Designing a nanobody against a bacterial acyl-CoA dehydrogenase

The target was a bacterial protein annotated as an acyl-CoA dehydrogenase, and the chain used may represent only one domain of it.

Target sequence: MVTADNTPSFTRDIQPLFRESDRESMEFALDLWDYQEVRANAEVILERLSDGTMPCDGEWPEEQIAQFRRWVEAGMPA

Starting nanobody sequence: DVQLVESGGGLVQPGGSLRLSCAASESISSNESMAWYRQGPGEQRELVAVIRRGDRQNYADSVKGRFTISRDNAKNMVYLLMSNLRPEDTAVYYCNRFLGRPWGQGTQVTVSS

Co-folded model of the target and the binder:
């Protein structure tokens, strides 16, 4: 069953924005596919996405950054 | 606004040891990644060590086997134990959340005879 839902969730809407190569390059410091780690580091992740220093090899489009921001503002649901 | 204050630097002979401390002004989640960085004379700041969820640790190749990062969440402290120090380790050392800003004052470590 497919449902339309405007409330972002980590599993459905955020984790897929991080590619496997992003996960591998960051694994030194955190797992971008782990809900607990991304939630705990979300503020600094958003800052680095917004200033273009993350990821090191491909800026996110504005709409992807906005999606991450909406997730943070919604309380970071799983 | 978590404030982070580094301390414990000083002058030490090659082969010596130091423990750096990082005091946080408020509680930091045990799931949040904390890191030590350093900046040597005329160099860019580089990541030295990270402690992350589950107290898992990672180190730059240049310090593996000589440095140990740890934390005490009850005291809001992060530490860097440095052993077998070399002149190349001379730098200002900074503590921060991984990818965090702004930077504190740091603590100077000088390894010299």
């Amino acid at each position: 069953m497919v449902t339309a839902d405007n409330t972002p969730s980590f599993t459905r809407d955020i984790q897929p924005l991080f590619r496997e190569s992003d996960r591998e390059s960051m694994e030194f410091a955190l797992d971008l596919w782990d809900y607990q780690e991304v939630r705990a580091n979300a503020e600094v992740i958003l800052e680095r996405l917004s200033d273009g220093t993350m990821p090191c090899d491909g800026e996110w489009p504005e709409e992807q950054i906005a999606q991450f921001r909406r997730w943070v503002e919604a309380g970071m649901p799983a | 606004d978590v404030q982070l204050v580094e301390s414990g630097g000083g002058l030490v002979q090659p082969g010596g040891s130091l423990r750096l401390s990082c005091a946080a002004s408020e509680s930091i989640s045990s799931n949040e990644s904390m890191a030590w960085y350093r900046q040597g004379p005329g160099e860019q700041r580089e990541l030295v060590a990270v402690i992350r969820r589950g107290d898992r640790q990672n180190y730059a190749d240049s310090v593996k086997g000589r440095f140990t990062i740890s934390r005490d969440n009850a005291k809001n402290m992060v530490y860097l134990l440095m052993s077998n120090l070399r002149p190349e380790d001379t730098a200002v050392y900074y503590c921060n959340r991984f990818l965090g800003r702004p930077w504190g004052q740091g603590t100077q470590v000088t390894v010299s005879s």

The site combined helices and loops. On the target, Met26 and Glu27 led into a loop carrying Phe28, Ala29, Leu30 and Asp34. A helical surface followed, presenting Gln36, Glu37, Ala40, Asn41, Glu43, Val44, Glu47 and Arg48. The nanobody faced this site with all three of its binding loops, CDR1, CDR2 and CDR3. Residues are numbered sequentially along each chain, without an antibody numbering scheme.

Every structure and outcome here was computed, and nothing was measured. A script chose the swaps, and each variant was built on and compared with the current lead, which at first was the starting nanobody.

Variant 1. According to the prediction, Arg56Ile made the binder no better or worse at holding the target. In CDR2, Arg56 had formed a salt bridge with the target's Glu37, whereas isoleucine found no lasting partner. The bridge may have been dispensable because the binder's Arg52 also paired with Glu37, or a new bridge from its Arg101 to the target's Asp51 may have compensated. The swap was not kept.

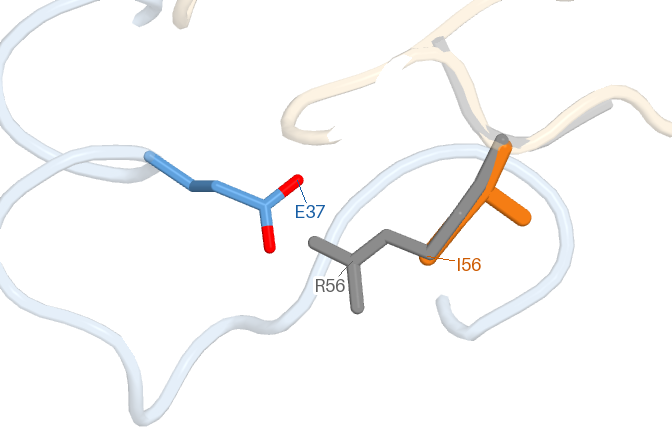
Arg56Ile beside the target's Glu37, with the old side chain in gray, the new one in orange and target residues in blue. Only one of the repeated predictions is pictured each time, with dashes for its possible hydrogen bonds; a bond that most other predictions lack is treated as absent in the text.

Variant 2. With Arg101Tyr, predicted binding held steady against the current lead. This CDR3 arginine had rested against the target's Arg48, putting two positive charges close together. Tyrosine kept the packing and removed the like-charge pairing, so that repulsion had apparently cost little. Arginine stayed.

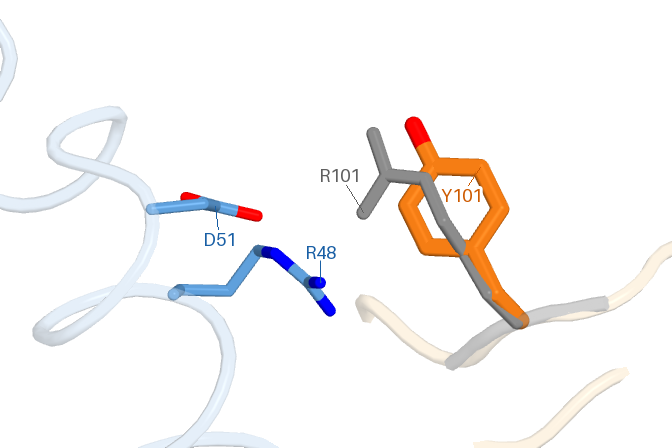
Arg101Tyr with the target's Arg48 and Asp51.

Variant 3. Leu99Lys was expected to lower affinity sharply, and it was discarded. In CDR3, Leu99 had packed against the target's Arg48 and hydrogen-bonded to it through its own backbone. With lysine, the complex could not be modelled reliably. Replacing a hydrophobic side chain with a positive one beside an arginine was a plausible cause.

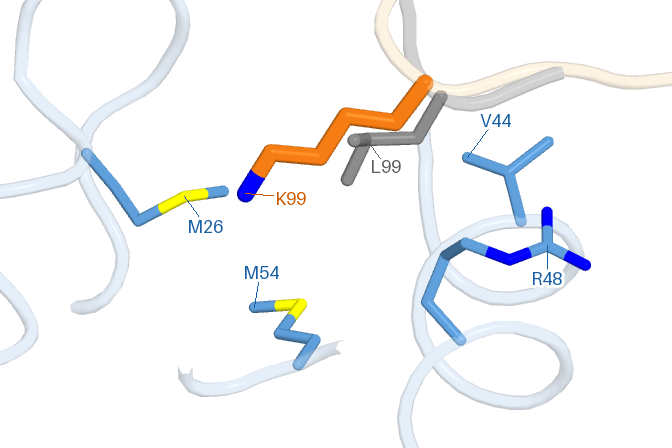
Leu99Lys laid onto the earlier design's pose, with the target's Met26, Val44, Arg48 and Met54.

Variant 4. The change was Ser33Leu, and the computed verdict was strongly destabilizing for binding. This CDR1 serine had linked two parts of the target, with one hydrogen bond to the backbone of Ala29 and another from its own backbone to Asn41. The variant had no dependable binding arrangement and was dropped. Leucine lacks the hydroxyl and probably needed more room than the position offered.

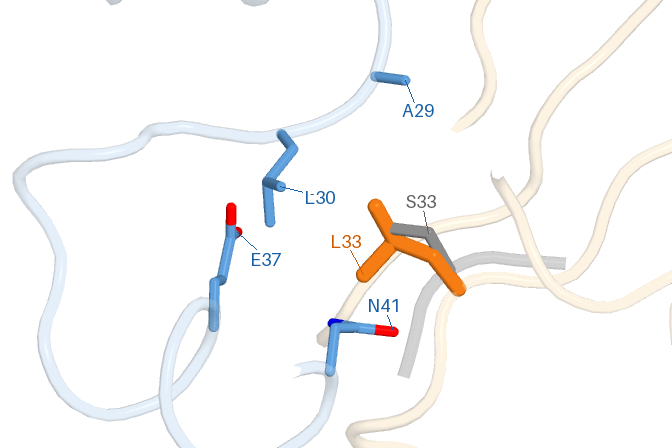
Ser33Leu among the target's Ala29, Leu30, Glu37 and Asn41.

Variant 5. Phe98Ser, by the prediction, left the binder worse at holding the target. The CDR3 phenylalanine had covered a hydrophobic patch formed by the target's Met26, Ala29 and Leu30, while serine only grazed Ala29 and Val44. The binder's Leu99 picked up a contact with Met26, but that seemed a poor substitute for the ring. Phenylalanine was retained.

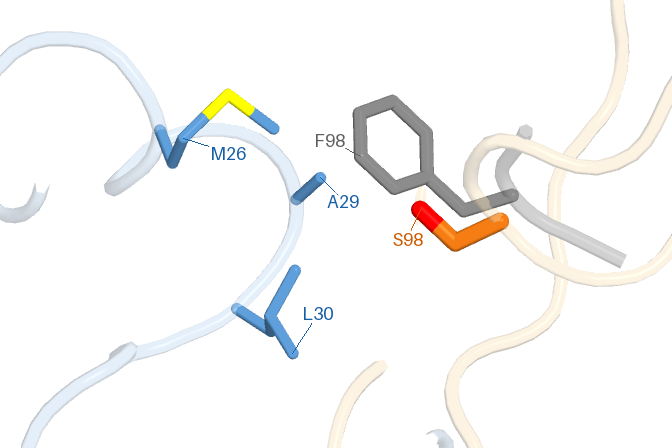
Phe98Ser with the target's Met26, Ala29 and Leu30.

Variant 6. With Leu99Val, modelled binding deteriorated relative to the current lead. Valine preserved both the packing and the backbone hydrogen bond with the target's Arg48, and it also touched Val44. The contacts therefore did not explain the loss, although a shorter side chain that branches near the backbone may have fitted less well. Leucine stayed in place.

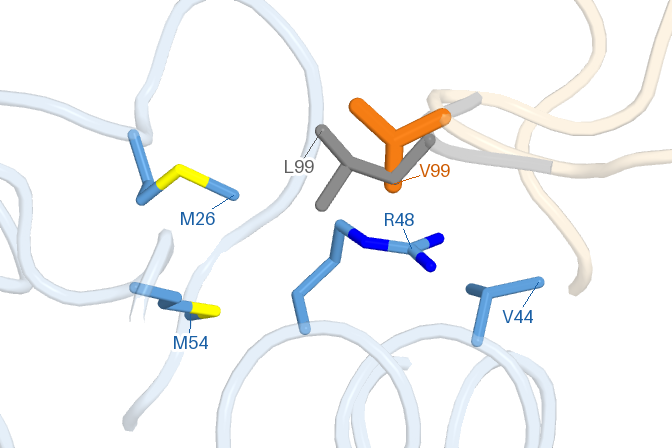
Leu99Val with the target's Met26, Val44, Arg48 and Met54.

Variant 7. Phe98Asp was expected to reduce affinity greatly. Where the ring had lain on the target's Met26, Ala29 and Leu30, there was now a short, charged side chain, and no trustworthy complex emerged. Like serine, aspartate gave up the hydrophobic cover, and the added cost of shedding water from a charge could explain why it fared worse still. It was rejected.

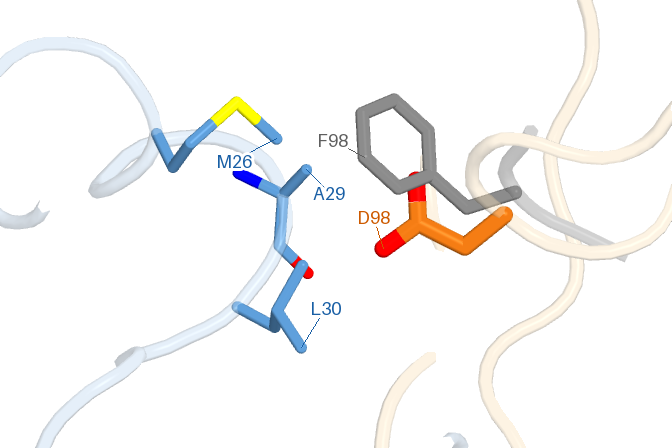
Phe98Asp beside the target's Met26, Ala29 and Leu30.

Variant 8. For Val50Phe, the predicted verdict was severely destabilizing for binding. In CDR2, Val50 had sat against the target's Phe28 and Ala29, with the binder's Leu47 and Asn58 also gathered around Phe28. The model could not place the variant on the target with confidence. Phenylalanine is hydrophobic too, so its bulk was the likely problem, and valine was kept.

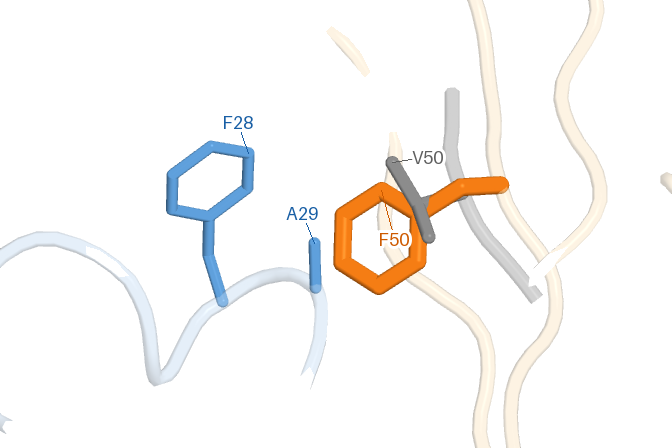
Val50Phe with the target's Phe28 and Ala29.

Variant 9. According to the prediction, Arg52Lys + Phe98Val weakened the binder's hold, and neither swap was carried forward. In CDR2, lysine retained arginine's salt bridge to the target's Glu37 and its packing on Ala29, but lost the Leu30 contact and the hydrogen bond to the Glu27 backbone. Valine at 98 only brushed Ala29 and Val44, while the binder's Leu99 gained a contact with Met26. Also gone were the links from the binder's Glu32, Ser33 and Arg97 to the target's Ala40, Ala29 and Glu43, respectively. Both swaps removed contacts, so neither could be blamed alone.

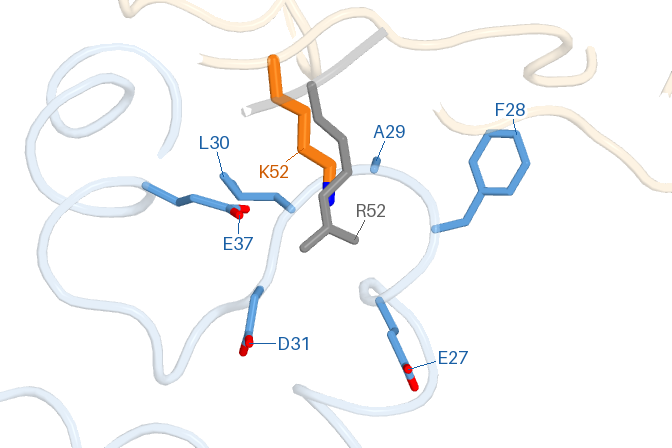
Arg52Lys with the target's Glu27, Phe28, Ala29, Leu30, Asp31 and Glu37.

Variant 10. With Gly100Ile, predicted binding fell far below that of the current lead. This CDR3 glycine had made only glancing contact with the target's Val44 and Arg48, yet isoleucine left the complex without a reliable model. Glycine takes little room and allows backbone angles that other residues resist, and the loop may have depended on either property. Glycine remained.

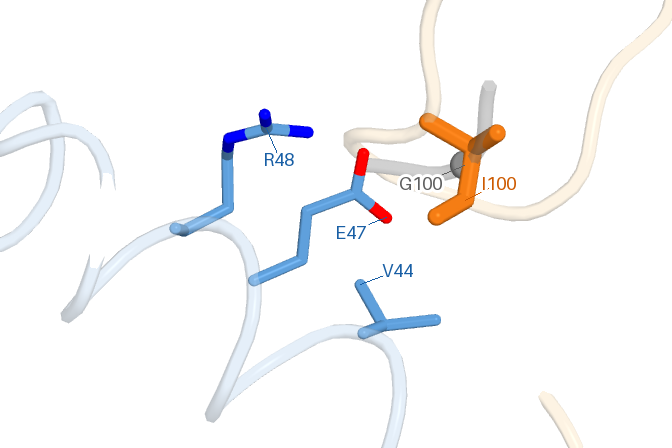
Gly100Ile near the target's Val44, Glu47 and Arg48.

Variant 11. Glu32Val was expected to raise affinity for the target. Both side chains at this CDR1 position packed on the target's Ala40, but valine offered a nonpolar partner for its methyl group and removed a negative charge near an acidic surface. The binder's neighboring Asn31 also gained a backbone hydrogen bond to the target's Asn41, suggesting that the loop sat more favorably. This variant became the current lead.

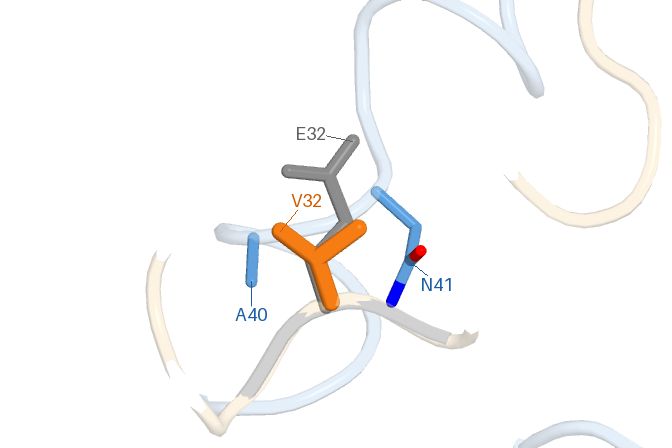
Glu32Val with the target's Ala40 and Asn41.

Variant 12. The swap was Arg53Asp, and the computed verdict was neutral for binding. In CDR2, Arg53 had formed a salt bridge with the target's Asp34 and packed on Gln36 and Glu37, while aspartate kept only the Glu37 packing. The binder also lost its Asn31 hydrogen bond to Asn41 and its Val32 contact with Ala40, though Leu99 gained one with Met26. The contacts did not explain why these losses mattered so little. The current lead was unchanged.

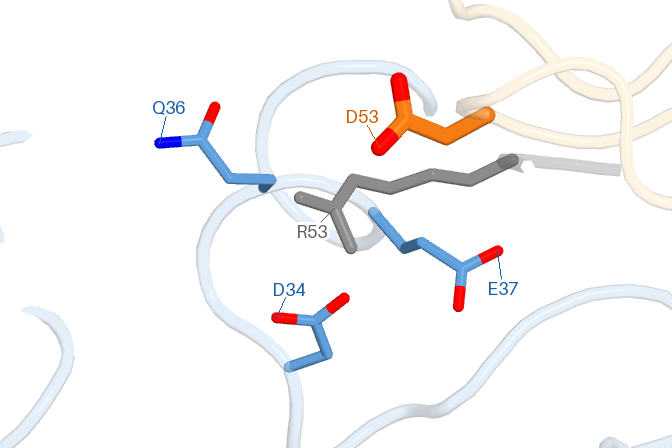
Arg53Asp with the target's Asp34, Gln36 and Glu37.

Variant 13. In the prediction, Asn31Asp + Phe98Tyr made the binder better at holding the target, and both swaps entered the current lead. In CDR1, Asn31's backbone hydrogen bond to the target's Asn41 gave way to light contact between aspartate and Ala40 and Asn41. Phe98 had by then been touching the target's Met26, Phe28, Ala29 and Leu30, and tyrosine packed on just Met26 and Ala29. The binder's Arg56 regained its bridge to Glu37, while Arg53 lost its bridge to Asp34. These contacts offered no clear reason for the gain, and neither swap was tested alone, but a tyrosine ring was evidently tolerated at 98.

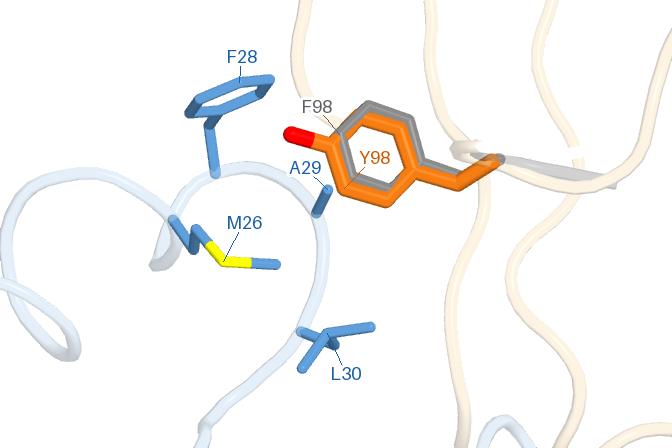
Phe98Tyr with the target's Met26, Phe28, Ala29 and Leu30.

Variant 14. With Val50Lys, modelled binding deteriorated markedly, and the swap was set aside. Lysine still touched the target's Phe28 and Ala29, as valine had, but its neighbors suffered. The binder's Leu47 came off Phe28, Asn58 lost its hydrogen bond to that residue's backbone, and Arg52 came off Leu30. Farther away, the binder's Asp1 approached the like-charged Glu43, and Arg53 recovered its bridge to Asp34. Together with the phenylalanine result, this suggested a snug space suited to a compact, nonpolar residue.

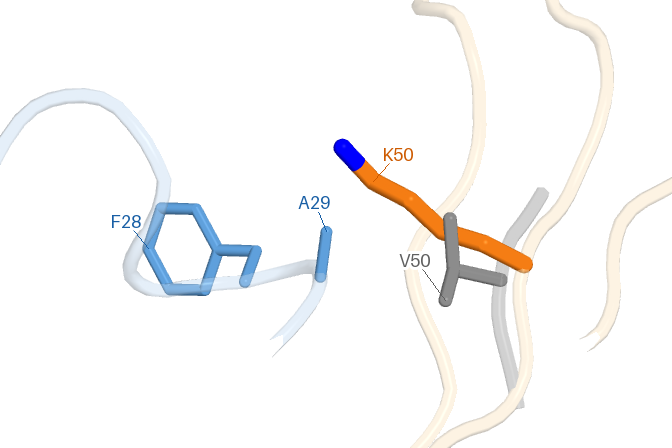
Val50Lys with the target's Phe28 and Ala29.

Variant 15. Asn58Tyr was expected to increase affinity, and it joined the current lead. This CDR2 asparagine had packed on the target's Phe28 and hydrogen-bonded to its backbone. Tyrosine gave up the hydrogen bond but kept the packing, and a broad aromatic ring was plausibly a better partner for phenylalanine. Elsewhere, the binder's Arg53 regained its bridge to Asp34, while Arg56 lost its bridge to Glu37 and Tyr98 its contact with Met26.

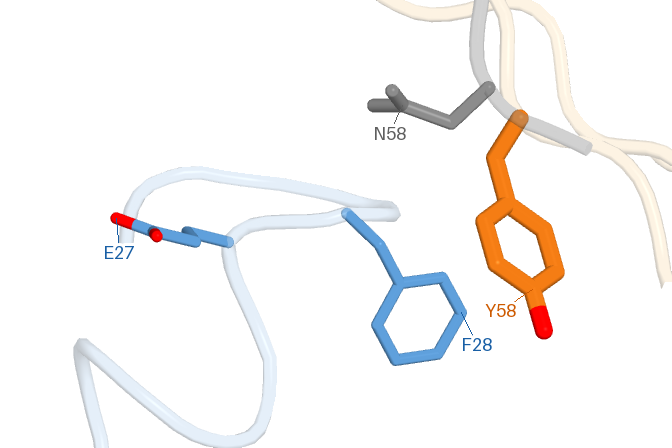
Asn58Tyr with the target's Glu27 and Phe28.

Variant 16. For Gly100Tyr, the predicted verdict was destabilizing for binding. Tyrosine packed on the target's Val44, which glycine had hardly reached, and the binder's Arg101 gained a hydrogen bond to Thr53. However, the binder's Arg97 lost its own packing on Val44. The setback was milder than with isoleucine, but both results suggested that a bulky side chain here disturbed the fit of CDR3. Glycine was kept.

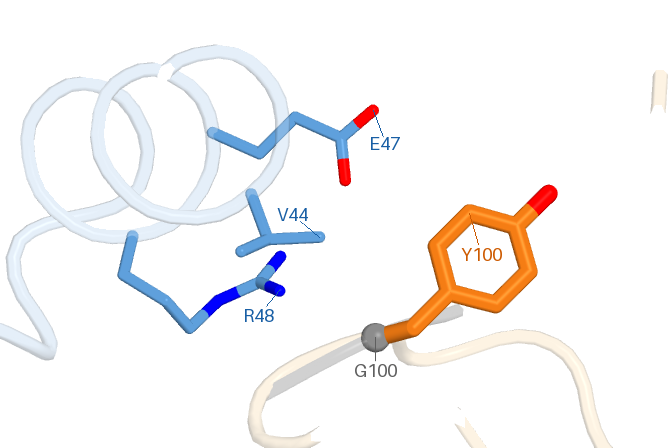
Gly100Tyr near the target's Val44, Glu47 and Arg48.

Variant 17. According to the prediction, Arg101Asp left the binder's hold about the same. Aspartate turned the like-charge contact with the target's Arg48 into a salt bridge, but it also lay near the negative Glu47, so the two effects may have cancelled. With positive, aromatic and negative residues all performing similarly, this position appeared permissive. The swap was not adopted.

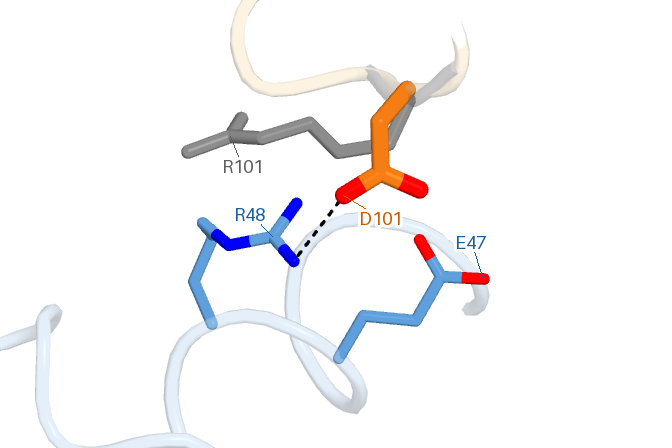
Arg101Asp with the target's Glu47 and Arg48.

Variant 18. With Arg53Lys, computed binding held level with the current lead. Lysine reproduced arginine's salt bridge to the target's Asp34 and its packing on Gln36 and Glu37. That suited an exchange between two long, positive side chains, although the earlier aspartate result suggested that the charge was not essential. Arginine stayed.

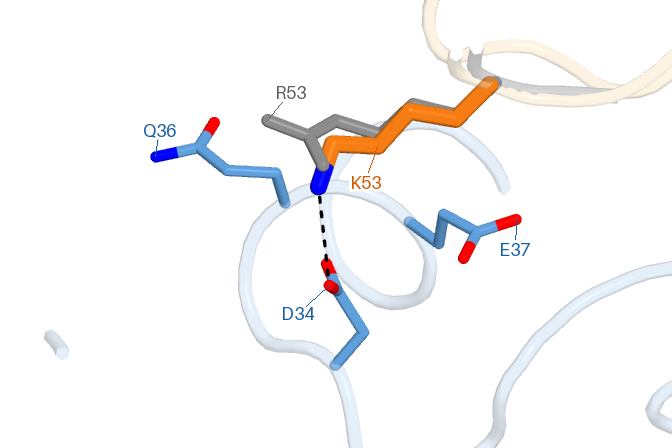
Arg53Lys with the target's Asp34, Gln36 and Glu37.

Variant 19. Arg52Asp + Arg53Ser was expected to lower affinity drastically, and the pair was discarded. Arg52 had tied together the target's Glu27 backbone, Ala29, Leu30 and Glu37, while Arg53 had engaged Asp34, Gln36 and Glu37. Without them, no credible binding arrangement was found. Since position 53 had tolerated even aspartate, a negative charge at 52 facing Glu37 was the likelier cause, though the swaps were not separated.

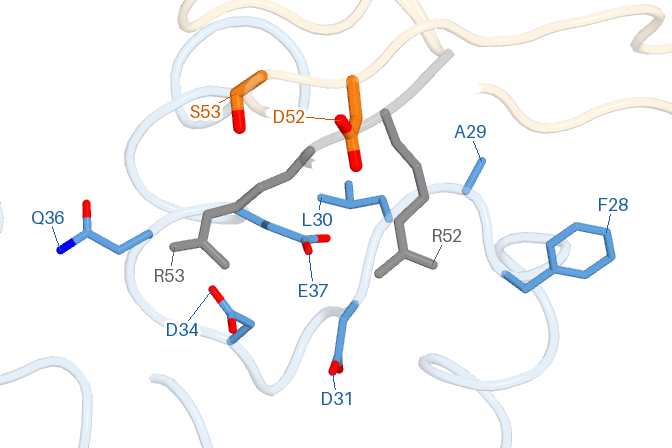
Arg52Asp + Arg53Ser with the target's Phe28, Ala29, Leu30, Asp31, Asp34, Gln36 and Glu37.

The best design overall was variant 15, carrying Asn31Asp + Glu32Val + Asn58Tyr + Phe98Tyr. It was predicted to bind far better than the starting nanobody, and its interface was modelled with confidence.

Final nanobody sequence: DVQLVESGGGLVQPGGSLRLSCAASESISSDVSMAWYRQGPGEQRELVAVIRRGDRQYYADSVKGRFTISRDNAKNMVYLLMSNLRPEDTAVYYCNRYLGRPWGQGTQVTVSS

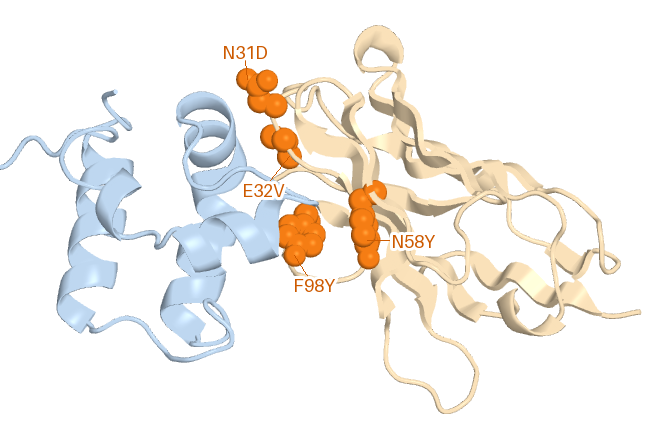
The whole final complex, with the target in pale blue, the binder in pale orange and the side chains that differ from the start as orange spheres.

So what did this target want from a binder? The predictions favored close, largely hydrophobic packing around the target's Phe28 and Ala29. On the binder, that meant a compact valine at 50, tyrosine at 58 and an aromatic ring at 98, with the framework's Leu47 alongside. They also favored the small, hydrogen-bonding Ser33 between the target's Ala29 and Asn41. Arg52 appeared important for joining the target's loop to Glu37, although it was only ever changed together with another residue.

Along the target's helix, the predictions favored a nonpolar valine at binder position 32 against Ala40, leucine at 99 against Val44 and Arg48, and glycine at 100. The binder's Arg97 paired with Glu43 in the final model but was never swapped, and Asp31 was never tested alone. Positions 53, 56 and 101 were forgiving, and making or breaking salt bridges there did little to predicted binding.

The predictions argued against bulk at binder positions 33, 50 and 100, against lysine at 50 or 99, against shortening Leu99 to valine, and against a small polar or charged residue at 98. They probably disfavored a negative charge at 52 as well. Above all, they favored side chains whose size and shape matched the target's hydrophobic surfaces.